# Fitting a nanobody to an Asp23/Gls24 family protein

A surface that mixes acidic side chains with leucine and isoleucine poses an awkward chemical problem. A binder has to cover the oily groups while leaving nearby charges with water or a suitable partner. The site in this series, largely helical with stretches of strand and loop, belonged to an Asp23/Gls24 family envelope stress response protein from Actinomycetes.

The target, possibly a single domain of that protein: MPSYRVTLVVGALAPGVAPASVLPAARDAALELAVVEASDVQVVSGQARLVVRFAAESRELARQIGGHVASTVGTIAEVESWRITERVKSAWL

The starting nanobody: QVQLQESGGGLVQPGSSLRLSCAASGFTFSEHPMHWVRQAPGKGPEWVSIITKRSIFTNYATSVKGRFSISRDNPSKTLYLQMNSLRPEDSAVYYCARGREVVENFNSVDKVDYRGQGTQVTVSS

Modelled complex:
Amino acid sequence: MPSYRVTLVVGALAPGVAPASVLPAARDAALELAVVEASDVQVVSGQARLVVRFAAESRELARQIGGHVASTVGTIAEVESWRITERVKSAWL
Amino acid sequence: QVQLQESGGGLVQPGSSLRLSCAASGFTFSEHPMHWVRQAPGKGPEWVSIITKRSIFTNYATSVKGRFSISRDNPSKTLYLQMNSLRPEDSAVYYCARGREVVENFNSVDKVDYRGQGTQVTVSS
């Protein structure tokens, strides 16, 4: 089964939201729909990004799963952007 | 003990609407995605729909998309399926189900257990 990654660029947190709760919310949202392979926070060009890796049978399904993750995180933080990439050999496309 | 009790089925004419309900008990309903699955006589089970625990995401089998609407009420521990524009091929026993541990995609009958007794829907031409 192909591996996909949703990457979210997260902005301001909603009032009262602990920063430590945001990645677990993203991971839990993905777990509702897919097998989660990994989750992490990355810093890219000084920006924090949430990364959730999951298995899906197609890019179309992966996009639906990633959209759900983004919508869920959007209830507790600004999601400035998000995107889906697929694992192809050693790369994420 | 996990219990799921479906209701709201019946015998209707094509084009009619029905609303199925599922009363849940024995587990924390609000912490689980929920599904509808149906099984027609002599056929294997067919996945129908999913709703996530906070209702943020829903999806449907292509055979029912646009005609069926899944919803839930977490305070009352109740799952619903609104079925519109019913067709004879929608005739089946309908089951609500709690999702099993996810092994693959969310749109497979292998992702659920059949915890209720089911409710019969018959659409007679």
């Amino acid at each position: 089964m192909p591996s996909y990654r949703v990457t979210l660029v997260v902005g301001a947190l909603a009032p009262g939201v602990a920063p430590a709760s945001v990645l677990p919310a993203a991971r839990d949202a993905a777990l509702e729909l897919a097998v989660v392979e990994a989750s992490d926070v990355q810093v890219v060009s000084g920006q924090a990004r949430l990364v959730v890796r999951f298995a899906a049978e197609s890019r179309e399904l992966a996009r639906q799963i990633g959209g759900h993750v983004a919508s869920t995180v959007g209830t507790i933080a600004e999601v400035e952007s998000w995107r889906i990439t697929e694992r192809v050999k050693s790369a994420w496309l | 003990q996990v219990q799921l009790q479906e209701s709201g089925g019946g015998l209707v004419q094509p084009g009619s609407s029905l609303r199925l309900s599922c009363a849940a008990s024995g587990f924390t309903f609000s912490e689980h995605p929920m599904h509808w699955v149906r099984q027609a006589p002599g056929k294997g089970p067919e996945w129908v729909s999913i709703i996530t625990k906070r209702s943020i995401f829903t999806n449907y089998a292509t055979s029912v998309k646009g005609r069926f609407s899944i919803s839930r009420d977490n305070p009352s521990k109740t799952l619903y399926l609104q079925m519109n524009s019913l067709r004879p091929e929608d005739s089946a026993v309908y089951y609500c189900a709690r999702g099993r541990e996810v092994v693959e995609n969310f749109n497979s009958v292998d992702k659920v257990d059949y915890r209720g007794q089911g409710t019969q829907v018959t659409v007679s031409s």

All structures and binding effects described here came from computational prediction, not from experiments. Residues are numbered sequentially along each chain, without an antibody numbering scheme. Each trial mutated the nanobody and was compared with the parent sequence, the best design up to that point.

## Trial 1: p.Phe57Ile and p.Val103Glu

With p.Phe57Ile and p.Val103Glu, the modelled interface deteriorated sharply. Phe57, in the binder's CDR2 loop, had rested against target Leu33, Gln64 and His68, while Val103 in CDR3 grazed target Val35. The variant could not be placed reliably, so either the lost ring or the added charge may have been responsible.

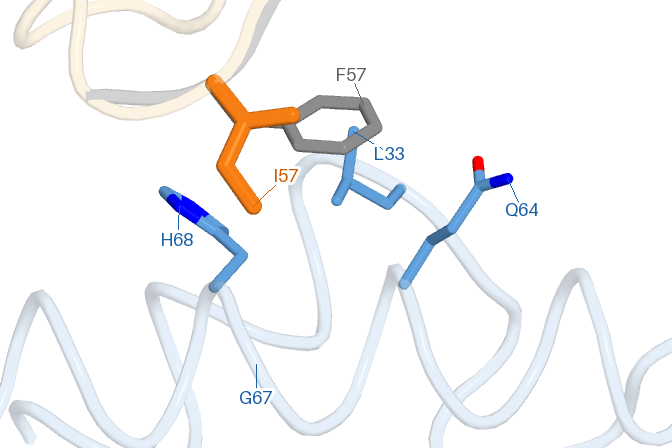
The p.Phe57Ile variant overlaid on the parent pose, with the old side chain gray, the new one orange, and target Leu33, Gln64, Gly67 and His68 blue. Each close-up shows one of several predicted models, with close polar atoms joined by dashes; the text follows the consensus of the predictions, so the two can differ.

## Trial 2: p.Phe57Ala and p.Val102Tyr

Pairing p.Phe57Ala with p.Val102Tyr brought a large predicted loss and no dependable binding geometry. Alanine probably left bare the surface that the ring had covered, although a bulky tyrosine where Val102 had skimmed target Val35 could also have interfered.

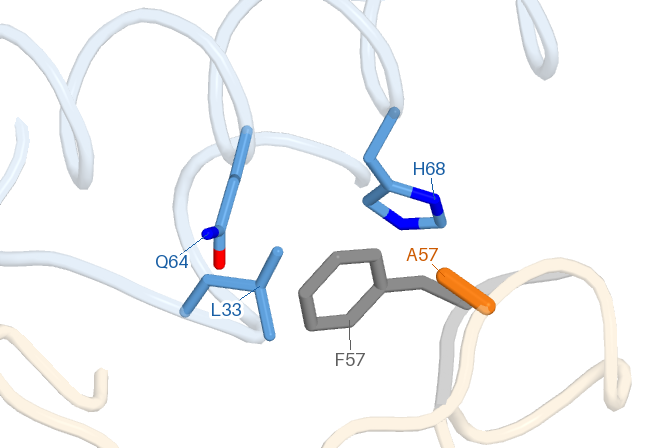
The p.Phe57Ala variant overlaid on the parent pose, beside target Leu33, Gln64 and His68.

## Trial 3: p.Thr52Asp and p.Asn107Asp

The p.Thr52Asp and p.Asn107Asp variant was expected to be a much weaker binder. Thr52 had nestled against target Glu32, Leu33 and His68, and Asn107 had brushed target Leu61. No convincing complex emerged, plausibly because one new carboxylate would face an acid and the other a hydrocarbon.

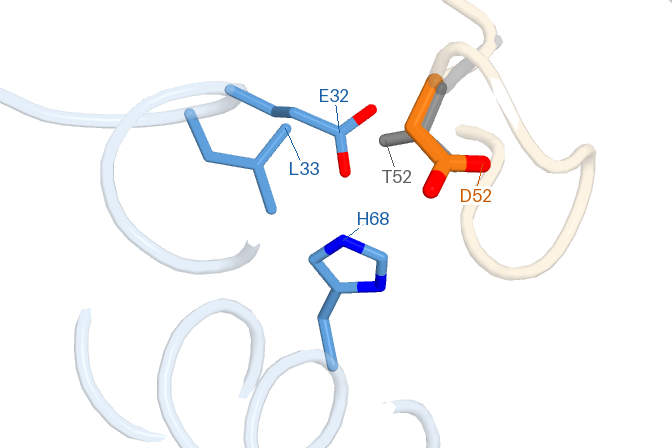
The p.Thr52Asp variant superimposed on the parent pose, with target Glu32, Leu33 and His68.

## Trial 4: p.Arg54His and p.Phe106Val

A large predicted loss followed p.Arg54His and p.Phe106Val. Arg54 had hydrogen-bonded to target Thr75, and Phe106 had covered a hydrophobic patch of target Leu33, Leu61 and Ile65. The shorter replacements may have fallen short of those partners, but the pose was too uncertain to tell.

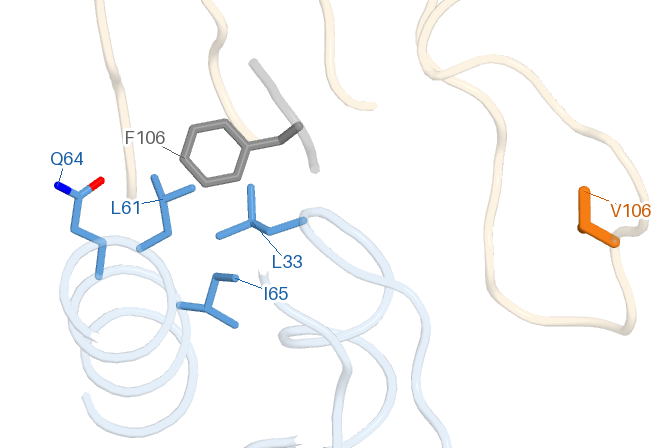
The p.Phe106Val variant overlaid on the parent pose, near target Leu33, Leu61, Gln64 and Ile65.

## Trial 5: p.Val102Asp and p.Asn105Arg

The modelled interface deteriorated greatly with p.Val102Asp and p.Asn105Arg, leaving no trustworthy pose. Asn105 had hydrogen-bonded to both the backbone and side chain of target Glu57. Arginine offered a complementary charge but was perhaps too long for that arrangement, while Asp102 put an acid where valine had lightly met target Val35.

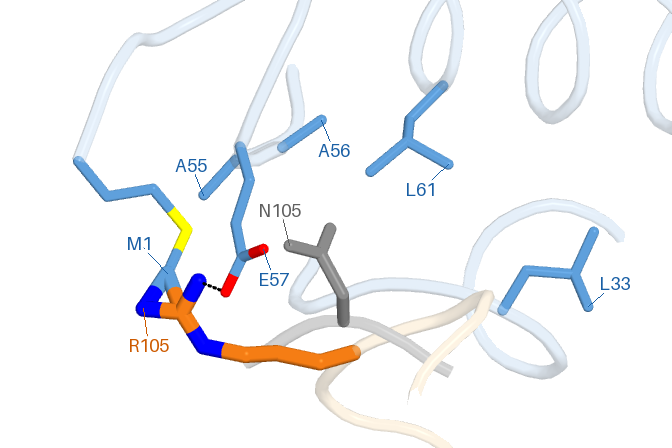
The p.Asn105Arg site with target Met1, Leu33, Ala55, Ala56, Glu57 and Leu61.

## Trial 6: p.Ile56Tyr and p.Asn107Ile

Together, p.Ile56Tyr and p.Asn107Ile were expected to make a weaker binder. Ile56 had lain against His68 and Thr72 on a target helix, where tyrosine may have been too large. The variant's placement was uncertain, and losing the binder's Asn107 amide could also have mattered.

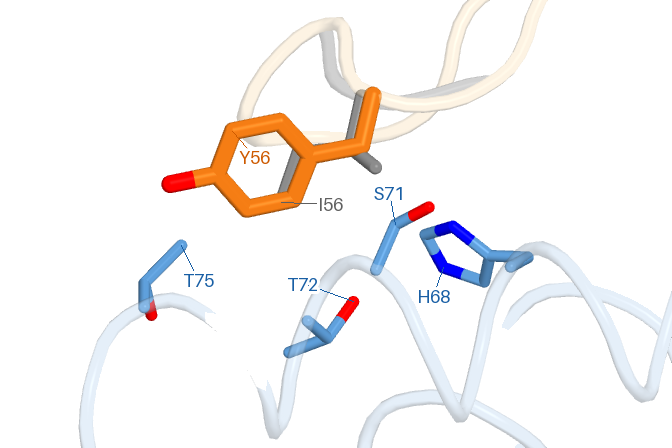
The p.Ile56Tyr site beside target His68, Ser71, Thr72 and Thr75.

## Trial 7: p.Asn105Arg and p.Phe106Met

Combining p.Asn105Arg with p.Phe106Met gave a predicted loss, again without a reliable pose. The mutations replaced both the amide bonded to target Glu57 and the ring on the hydrophobic patch. Flexible, oily methionine might partly stand in for phenylalanine, but its effect was not isolated.

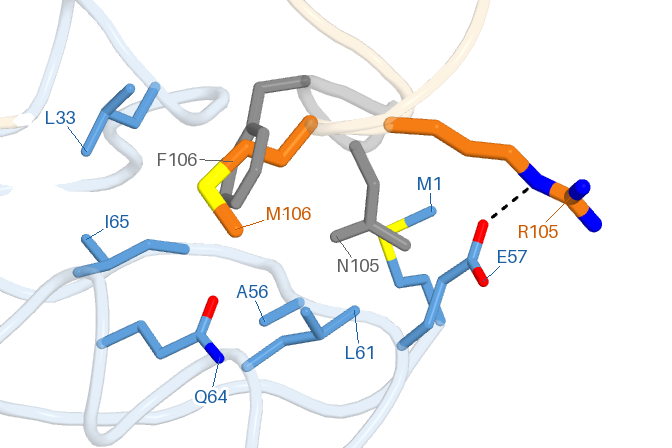
The p.Asn105Arg and p.Phe106Met sites with target Met1, Leu33, Glu57, Leu61 and Ile65 among their neighbours.

## Trial 8: p.Phe57Asp and p.Glu104Phe

For p.Phe57Asp with p.Glu104Phe, the predicted loss was large. Glu104 had touched target Met1 and sat near the like charge of target Glu57. Any relief from removing that acid was probably outweighed by swapping the Phe57 ring for a carboxylate, though there was no credible complex to inspect.

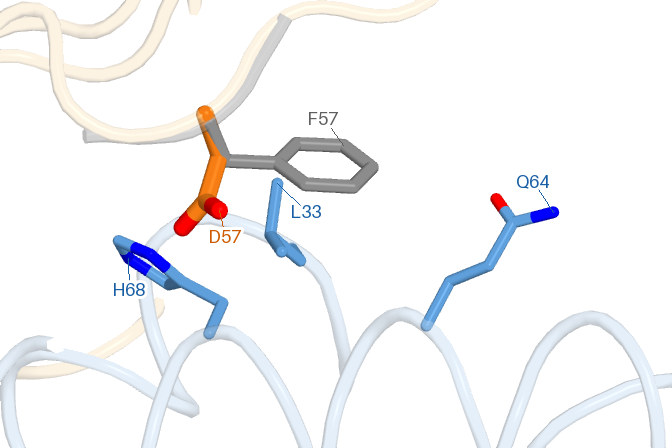
The p.Phe57Asp variant superimposed on the parent pose, with target Leu33, Gln64 and His68.

## Trial 9: p.Glu101Arg and p.Val102Gly

With p.Glu101Arg and p.Val102Gly, the modelled interface improved greatly. Glu101 had lacked a consistent partner, whereas Arg101 formed a salt bridge with target Asp28. Position 102 exchanged its glancing contact with target Val35 for a backbone-to-backbone hydrogen bond with target Leu31.

The charge reversal suited an acidic surface, and glycine's flexibility may have let the loop approach more closely. Their contributions could not be separated, and both entered the parent sequence.

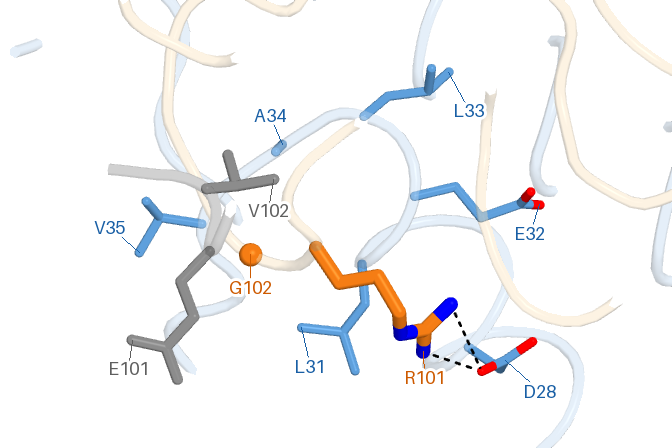
The p.Glu101Arg and p.Val102Gly sites with target Asp28 and Leu31 through Val35.

## Trial 10: p.Ile56Gly and p.Lys111Tyr

A much weaker binder was predicted from p.Ile56Gly and p.Lys111Tyr. Ile56 had covered target His68, Ser71 and Thr72, but glycine scarcely reached His68. Position 111 had no lasting contact before or after, so lost packing was the likelier cause. A new backbone hydrogen bond between binder Val103 and target Val35 did not compensate.

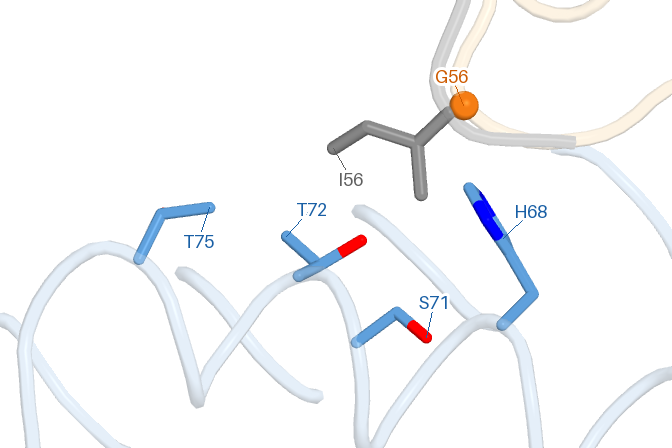
The p.Ile56Gly site facing target His68, Ser71, Thr72 and Thr75.

## Trial 11: p.Lys53Thr and p.Arg101Glu

Introducing p.Lys53Thr and p.Arg101Glu caused a steep predicted loss and left the pose unresolved. Both original residues had formed salt bridges with target Asp28, and Lys53 had also engaged target Glu32 through packing and a backbone hydrogen bond. Removing both positive charges while restoring an acid probably spoiled the electrostatic match.

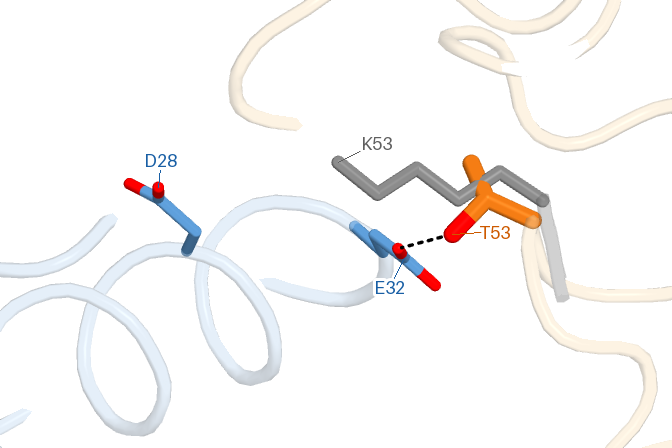
The p.Lys53Thr site beside target Asp28 and Glu32.

## Trial 12: p.Thr52His and p.Asn59Ala

Under p.Thr52His and p.Asn59Ala, the modelled interface deteriorated severely, with no clear docking arrangement. Histidine may have crowded threonine's place among target Glu32, Leu33 and His68. Alanine, meanwhile, could not reproduce the hydrogen bond from Asn59 to target Gln64.

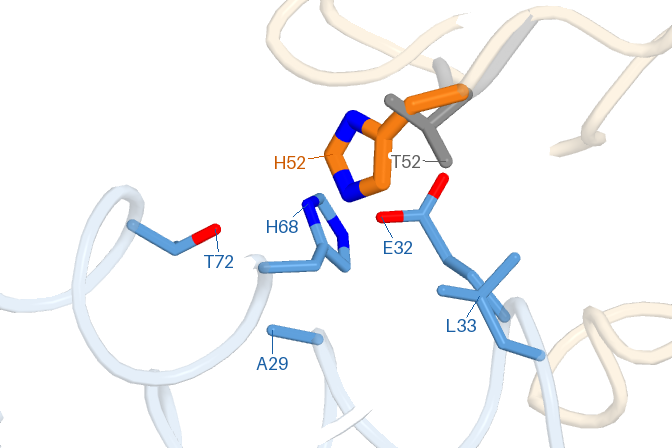
The p.Thr52His variant overlaid on the parent pose, amid target Ala29, Glu32, Leu33, His68 and Thr72.

## Trial 13: p.Glu104Leu and p.Lys111Ala

The p.Glu104Leu and p.Lys111Ala variant was expected to be a stronger binder. Glu104 had leaned only on target Met1. Leucine kept that contact, reached target Ala55 and Glu57, and made a backbone-to-backbone hydrogen bond with the latter. A neutral side chain presumably settled more easily beside that acid.

Nearby, binder Asn105 gained packing against target Leu61, and binder Asn107 took over from Asn59 in bonding to target Gln64. Position 111 still had no steady contact, though an indirect contribution remained possible. Both mutations were carried into the parent sequence.

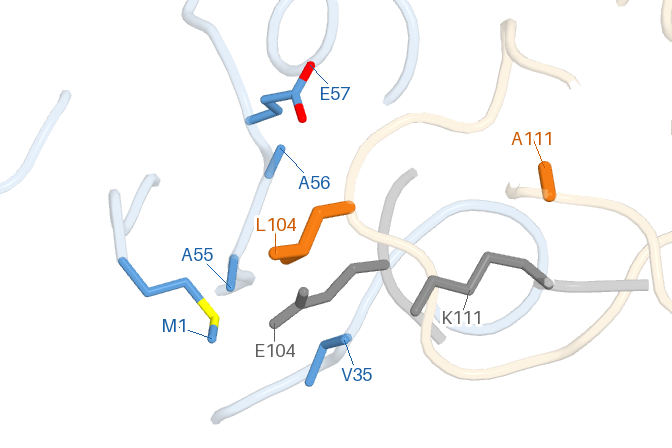
The p.Glu104Leu and p.Lys111Ala sites with target Met1, Val35, Ala55, Ala56 and Glu57.

## Trial 14: p.Val103Phe and p.Phe106Asn

A large predicted loss accompanied p.Val103Phe and p.Phe106Asn. Phe106 had spanned target Leu33, Leu61, Gln64 and Ile65, whereas the small, polar asparagine only grazed Leu61. Binder Leu104 and Asn105 also lost their hydrogen bonds to target Glu57. New backbone bonds, from Phe103 to target Ala34 and Asn105 to target Leu33, suggested a shifted loop that could not make up for the uncovered patch.

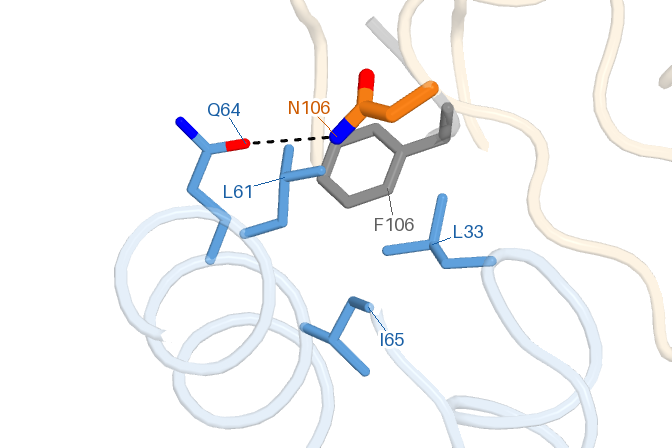
The p.Phe106Asn site with target Leu33, Leu61, Gln64 and Ile65.

## Trial 15: p.Leu104Asn and p.Phe106Leu

The modelled interface deteriorated with p.Leu104Asn and p.Phe106Leu. Leu106 held on to target Leu61 and Ile65 but gave up Leu33 and Gln64, apparently an incomplete substitute for the ring. Asn104 made only faint contacts, and both it and Asn105 lacked the earlier hydrogen bonds to target Glu57. Bonds gained from binder Asn59 to target Gln64 and binder Val103 to target Ala34 were not enough.

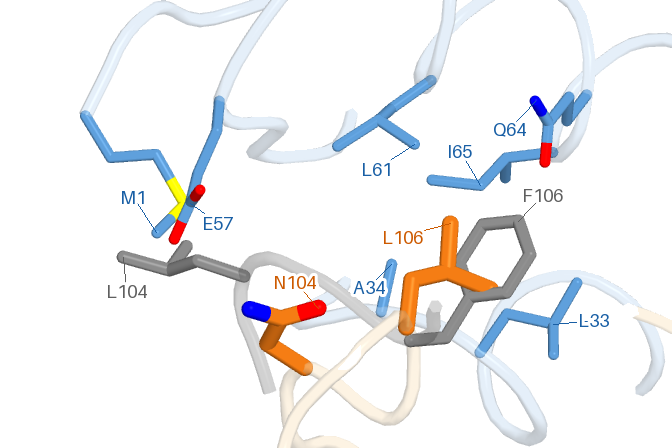
The p.Leu104Asn and p.Phe106Leu sites with target Met1, Leu33, Ala34, Glu57, Leu61, Gln64 and Ile65.

## Trial 16: p.Arg54Tyr and p.Phe57Val

Joining p.Arg54Tyr to p.Phe57Val was expected to give a far weaker binder. Val57 retained target His68 but lost Leu33 and Gln64, although binder Asn59 regained its bond to Gln64. Tyr54 found no regular partner, but Arg54 had only brushed target Thr72 and Thr75 in this parent, making the missing Phe57 ring the likelier explanation.

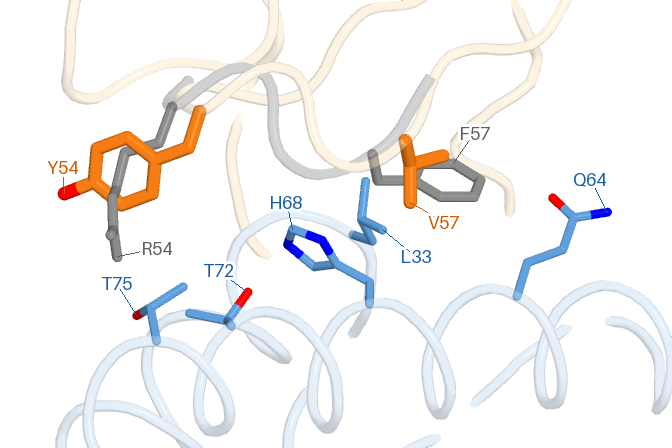
The p.Arg54Tyr and p.Phe57Val sites with target Leu33, Gln64, His68, Thr72 and Thr75.

## Trial 17: p.Val103Ile and p.Leu104Pro

Predicted binding was essentially unchanged by p.Val103Ile and p.Leu104Pro. Ile103 made a backbone hydrogen bond with target Val35, which valine had merely skimmed. Pro104 rested on target Met1 and Val35, giving up leucine's contacts with Ala55 and Glu57. Binder Asn105 and Asn107 also lost their respective contacts with target Leu61 and Gln64. Gains and losses seemed to cancel, and the parent sequence was retained.

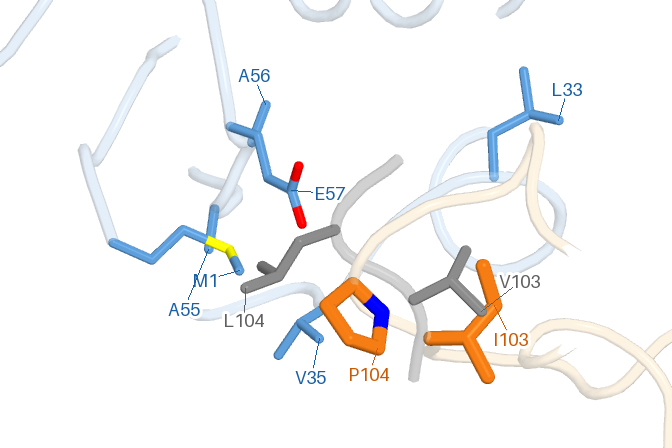
The p.Val103Ile and p.Leu104Pro sites with target Met1, Leu33, Val35, Ala55, Ala56 and Glu57.

## The design with p.Glu101Arg, p.Val102Gly, p.Glu104Leu and p.Lys111Ala

The variant from trial 13 ranked best overall, with a large predicted gain over the start and a confidently modelled interface.

Its sequence: QVQLQESGGGLVQPGSSLRLSCAASGFTFSEHPMHWVRQAPGKGPEWVSIITKRSIFTNYATSVKGRFSISRDNPSKTLYLQMNSLRPEDSAVYYCARGRRGVLNFNSVDAVDYRGQGTQVTVSS

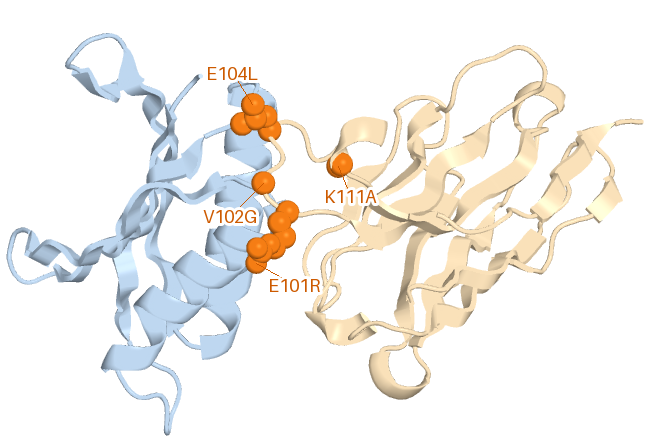
The whole final complex, with the target pale blue, the binder pale orange and side chains that differ from the start as orange spheres.

## What this target wants from a binder

The predictions favored phenylalanine at binder positions 57 and 106, the first against target Leu33, Gln64 and His68, the second over Leu33, Leu61, Gln64 and Ile65. Every variant replacing either ring fared worse, although each carried another mutation. Compact Thr52 and aliphatic Ile56 completed the packing around target His68, while binder Pro33 in CDR1 rested on target Glu32.

Near target Asp28, the models preferred positive charge, from Lys53 and from Arg101 paired with a flexible Gly102, though only Lys53's salt bridge featured among the final model's main contacts. Around target Glu57, they favored a nonpolar residue at binder position 104 and a short, hydrogen-bonding asparagine at 105, with Asn107 supplying an amide for target Gln64.

The predictions argued against acids at binder positions 52, 57 and 101, extra bulk at 52 or 105, and either glycine or tyrosine at 56. They also discouraged trading hydrophobic coverage for hydrogen bonds: new bonds elsewhere never rescued a variant that had lost packing at 56, 57 or 106.